Client: What is the starting design, and how does it sit on its target?

Consultant: It is a 63-residue minibinder against molybdenum cofactor guanylyltransferase from Opacimonas viscosa. All structures and outcomes here are computed, and only experiments could confirm them.

Target sequence: MMHITGVVLAGGKSQRMGQNKAYLQRFDQSMLDFTVALLTATGIDRVVINTNQPHPLHYQRIADIHPDCGPLAGIHAAMHTYIGQTDALLCMPIDMPCMQVQWLQNLLNQGKRTRRFVHVANHPLPLFVPCTDSIFMDLTERVTSAQGLGVQQFVQAHGADLITLDVDDAWTNTNTPDQWERALEKISG

Starting binder: SEKEEKIFKITLKYAQVSSIIGKFIEEFYEKGLLTEEEFEYFIDQLNKAHELFAKLVKVALAQ

Modelled complex:
Amino acid sequence: MMHITGVVLAGGKSQRMGQNKAYLQRFDQSMLDFTVALLTATGIDRVVINTNQPHPLHYQRIADIHPDCGPLAGIHAAMHTYIGQTDALLCMPIDMPCMQVQWLQNLLNQGKRTRRFVHVANHPLPLFVPCTDSIFMDLTERVTSAQGLGVQQFVQAHGADLITLDVDDAWTNTNTPDQWERALEKISG
Amino acid sequence: SEKEEKIFKITLKYAQVSSIIGKFIEEFYEKGLLTEEEFEYFIDQLNKAHELFAKLVKVALAQ
Repeated sequence: MMHITGVVLAGGKSQRMGQNKAYLQRFDQSMLDFTVALLTATGIDRVVINTNQPHPLHYQRIADIHPDCGPLAGIHAAMHTYIGQTDALLCMPIDMPCMQVQWLQNLLNQGKRTRRFVHVANHPLPLFVPCTDSIFMDLTERVTSAQGLGVQQFVQAHGADLITLDVDDAWTNTNTPDQWERALEKISG
Repeated sequence: SEKEEKIFKITLKYAQVSSIIGKFIEEFYEKGLLTEEEFEYFIDQLNKAHELFAKLVKVALAQ
């Protein structure tokens, strides 16, 4: 049985939104709480928050070891912390208010079966990341050299199972207040 | 599935309650009503409660 660690990618700049995305409200709850609940509801028992912010204090937080390396910085920091304790990561951004547990379970089930990277075609996040020595060494080299820092570029170097979905709304990212409002309108009805 | 939806709804309620408790602990600390050591203790207990809840979810999923 594989052990999987859930990683909420809550770092990065939120200048387009005017505030930290982790504190944006999805109806009556923060996107951080929503995202943690999604990961927890898949049966993942270790969920950690990748952020360089000192808050929120009530979740397990992991700061980037090599800042300014985009999402790979967070994935690397989580893998560095938990390699030898976890077999894979499920890395989830916080800007997907339409995400559903079923789709995260589909990613997990595929990754457990094949032990390969898994993501939806054209959406490099959420990402199932195997925690092997070779993947960790490659990831470490990228963040220490600041070279090859694209998530798709990293995934392509190792190969991935691609899932094709006919459900665009679940994978909607929100980067601006207008995109956020449109996403909330879609899930409200 | 219907089972997965039920589990998610319960999990979301837990996350809301846990977050509210966490914010109360933070407020006590910010107002100088807890030492740093006391604050860390209560945050650690909240994290342990989350680990216990995640085990409950695993049991429910295995049905």

The binder's first helix lays F8, T11 and L12 against a target helix that includes F34, A37 and T40. Its second helix runs from the target's L57 and H58 loop, past T40, to D45.

Client: What happens with the binder swap K58Y?

Consultant: The modelled interface deteriorates. In the second helix, K58 rests against the target's G43 and forms a salt bridge with D45. Tyrosine only grazes M1 and G43, so the lost charge pairing is the likely cost.

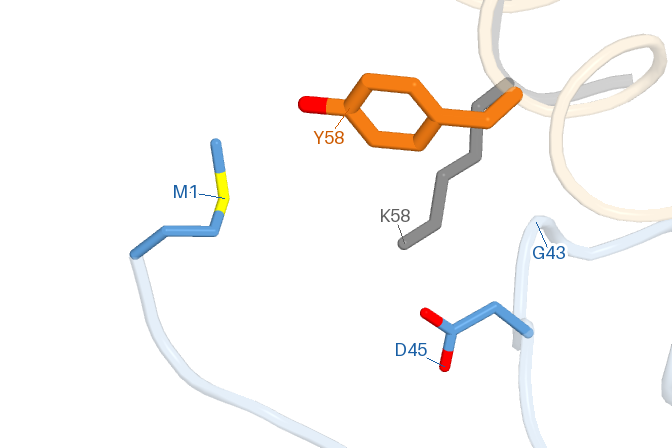
K58Y near target M1, G43 and D45, with the old side chain gray, the new one orange and target residues blue. The close-ups each come from a single predicted structure, whose polar contacts are dashed; the description keeps to bonds found in a majority of the models.

Client: And V57N, next door?

Consultant: This variant also makes the modelled interface deteriorate. Valine packs against the target's T40 and A41. The asparagine variant has no reliably predicted placement, so its contacts cannot explain the result, though a polar amide may suit that spot poorly.

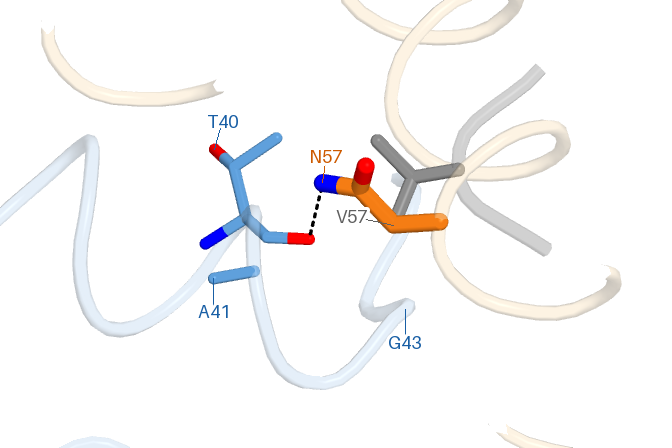
V57N beside target T40, A41 and G43.

Client: What about A15Y in the first helix?

Consultant: The modelled interface improves. Alanine hardly reaches the target's D33, A37 and Y59, whereas tyrosine lies against V36, A37, T40 and Y59 and hydrogen-bonds to T40. Binder H50 loses its own bond to T40, and S19 gains one to Y59. The ring probably fills space that alanine leaves empty. A15Y joins the baseline, the best design so far.

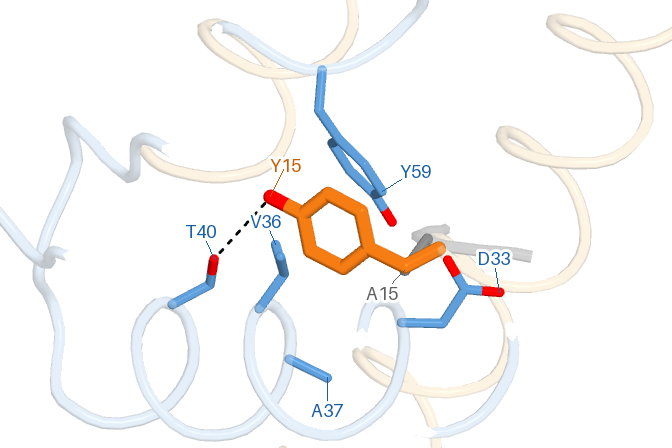
A15Y among target D33, V36, A37, T40 and Y59.

Client: How does T11S fare?

Consultant: It leaves a modelled interface that deteriorates relative to the baseline. Threonine packs on the target's A37 and T40, while serine, a methyl group shorter, keeps only A37. Other contacts shift both ways, but the missing methyl plausibly matters.

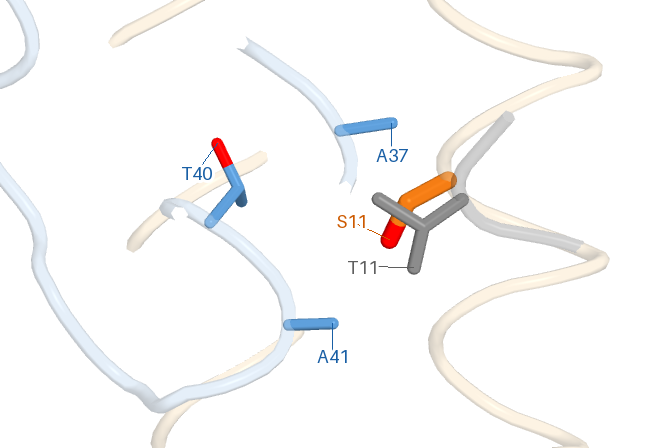
T11S with target A37, T40 and A41.

Client: What does K58H do?

Consultant: With histidine, the modelled interface deteriorates. The salt bridge to target D45 disappears, leaving a faint touch on G43. Histidine is shorter than lysine and mostly neutral, which probably makes it a poor partner for that carboxylate.

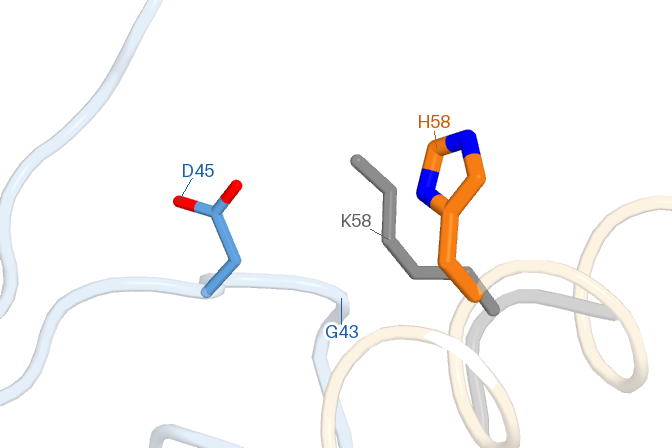
K58H near target G43 and D45.

Client: And K23F, in the first helix?

Consultant: The modelled interface holds about level. Lysine only brushes the target's H58, and phenylalanine packs on both Q29 and H58. Binder L46 and H50 also gain contacts with H58, while E26 loses its hydrogen bond there. These changes may offset each other, and the baseline keeps K23.

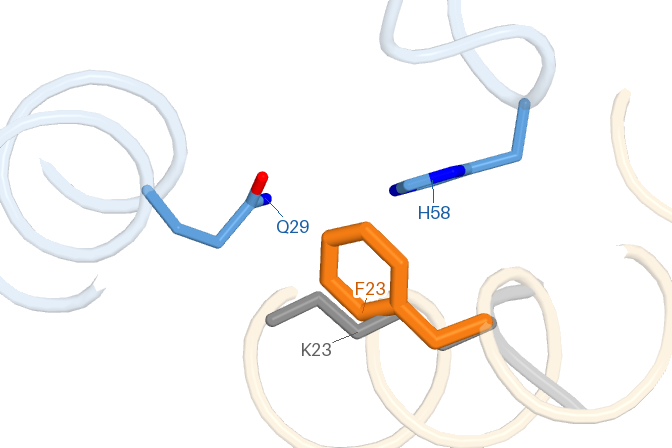
K23F beside target Q29 and H58.

Client: What comes of Y15S?

Consultant: The modelled interface deteriorates sharply. Tyrosine's packing and its bond to target T40 give way to glancing contacts with D33, A37 and Y59. Binder H50 recovers its bond to T40, but a hydroxyl on so short a side chain apparently cannot replace the ring.

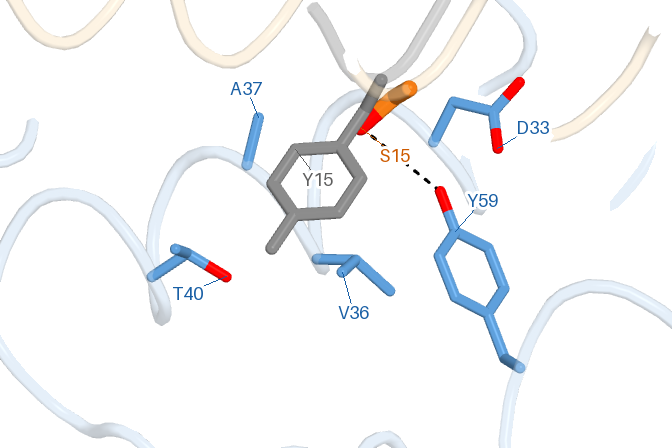
Y15S among target D33, V36, A37, T40 and Y59.

Client: And Y15Q?

Consultant: Again the modelled interface deteriorates, though less than with serine. Glutamine packs on the target's D33, V36 and A37 and hydrogen-bonds to Y59, but gives up tyrosine's hold on T40 and its packing on Y59. Its length seems to make up for only part of the aromatic surface.

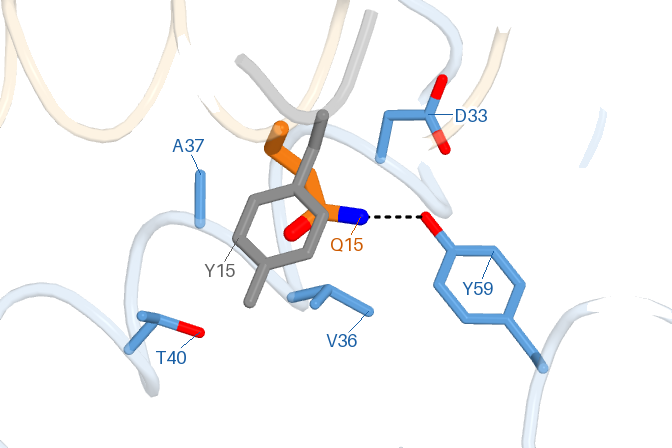
Y15Q with target D33, V36, A37, T40 and Y59.

Client: What about N47L in the second helix?

Consultant: Leucine makes the modelled interface improve. Asparagine scarcely meets the target's H58, while leucine packs against H58 and Y59, whose rings probably suit a nonpolar neighbor. Binder H50 gains a hydrogen bond to the H58 backbone, and V57 loses contact with A41. The baseline now carries A15Y and N47L.

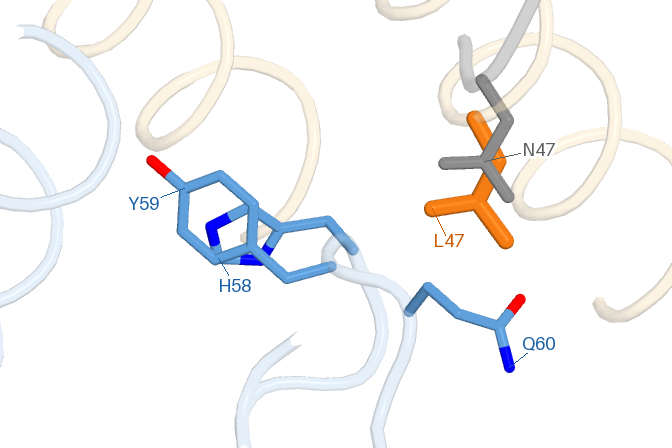
N47L beside target H58, Y59 and Q60.

Client: How does H50Y turn out?

Consultant: The modelled interface deteriorates by a large margin. Histidine bonds to the target's H58 backbone and packs on Y59. Tyrosine instead packs on target V47 and bonds to its backbone, while binder I43 loses contact with L57. The larger side chain seems to loosen the grip on that loop.

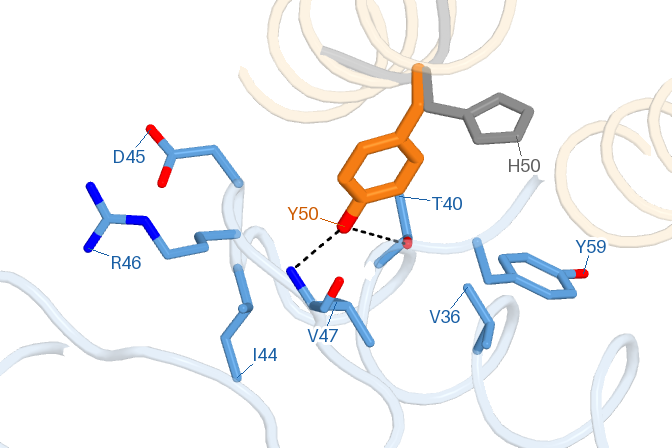
H50Y amid target V36, T40, I44, D45, R46, V47 and Y59.

Client: And T11V?

Consultant: The modelled interface is essentially unchanged, so T11 stays. Valine has a similar branched shape and packs on the same target residues, A37 and T40. Taken with the serine variant, this suggests that shape matters here more than the hydroxyl.

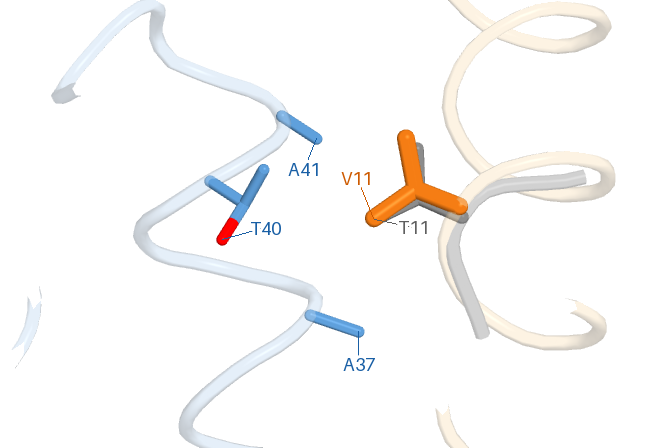
T11V with target A37, T40 and A41.

Client: What does A54N do in the second helix?

Consultant: Here the modelled interface deteriorates. Like alanine, asparagine packs on the target's D45, and it adds a hydrogen bond to that residue's backbone. Binder H50 loses its packing on Y59, which might outweigh the gain, but the contacts give no clear explanation.

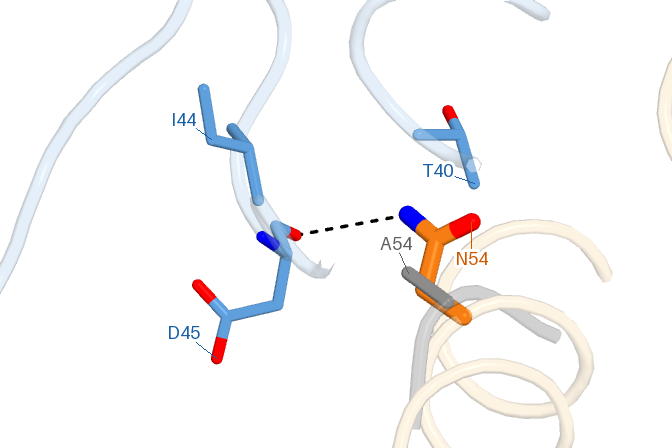
A54N near target T40, I44 and D45.

Client: What about Y15E?

Consultant: That swap causes the modelled interface to deteriorate. Like glutamine, glutamate packs on the target's D33, V36 and A37 and bonds to Y59, losing tyrosine's contact with T40. Binder H50 shifts from H58 and Y59 to T40. A negative charge near D33 may be unwelcome, but the missing ring is what all the replacements for Y15 share.

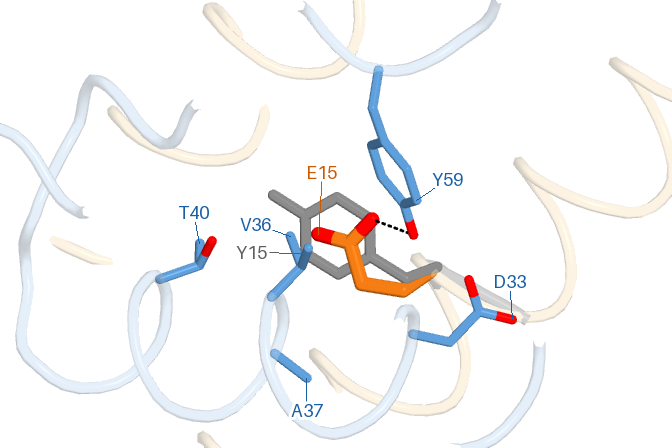
Y15E among target D33, V36, A37, T40 and Y59.

Client: And K58F?

Consultant: Once more the modelled interface deteriorates. Phenylalanine merely skims the target's G43 and cannot form lysine's salt bridge with D45. As with tyrosine and histidine, the ring seems to find little to compensate for the charge.

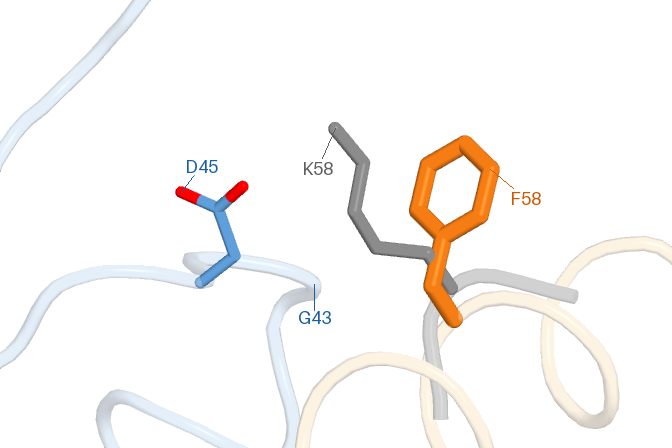
K58F near target G43 and D45.

Client: What happens with F8P?

Consultant: Proline makes the modelled interface deteriorate. Phenylalanine nestles among the target's F34, A37, L38, A41 and V101, and proline retains only A41 and V101. The lost hydrophobic contact is a likely cause, and proline may also disturb the binder's first helix.

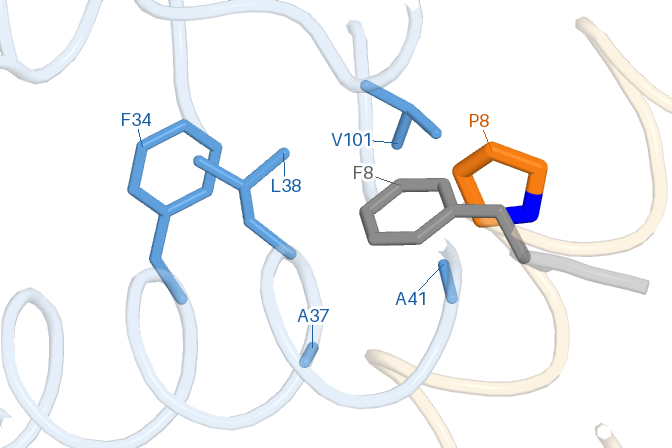
F8P against target F34, A37, L38, A41 and V101.

Client: And S19T, further along that helix?

Consultant: With threonine, the modelled interface improves. In the baseline, serine hydrogen-bonds to the target's Q29, D33 and H58 and packs on H58. Threonine keeps all of that and adds packing on Q29, while binder L46 gains contact with H58. The extra methyl probably tightens the fit without sacrificing the hydroxyl. S19T is carried forward.

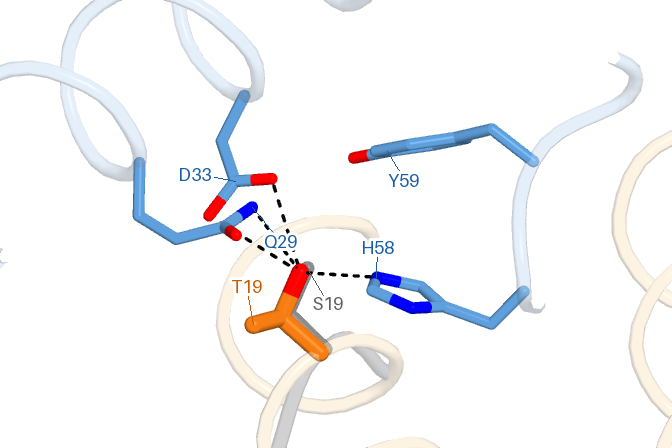
S19T with target Q29, D33, H58 and Y59.

Client: Which design is best overall?

Consultant: The one combining A15Y, N47L and S19T. Its modelled interface improves greatly on the start and is predicted with confidence.

Final binder: SEKEEKIFKITLKYYQVSTIIGKFIEEFYEKGLLTEEEFEYFIDQLLKAHELFAKLVKVALAQ

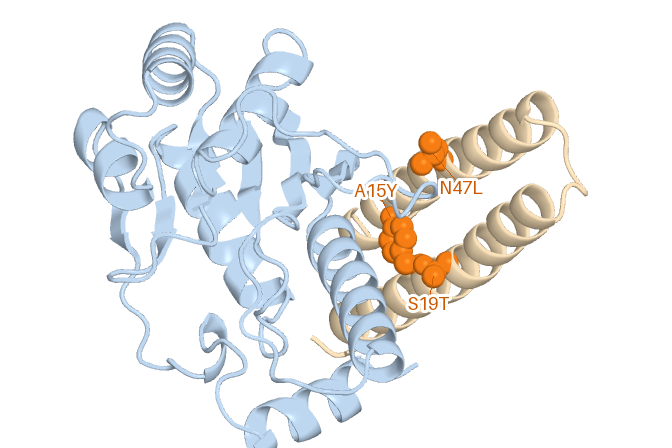
The final complex, with the target pale blue, the binder pale orange and side chains that differ from the start as orange spheres.

Client: So what does this target want from a binder?

Consultant: Along the target helix, the predictions favor a large hydrophobic side chain at binder position 8 and a small branched one, threonine or valine, at 11. Position 15 does best with tyrosine, spanning V36, A37, T40 and Y59, and 19 with threonine, which combines hydrogen bonds with packing.

At the target's H58 and Y59, they favor leucine at binder position 47 and histidine at 50. Further along, they favor keeping alanine at 54, valine at 57 and a positive lysine at 58 to pair with target D45.

On the binder, they argue against proline at 8, serine at 11, small or flexible polar residues at 15, tyrosine at 50, asparagine at 54 or 57, and rings at 58. An added contact or hydrogen bond does not by itself ensure better predicted binding.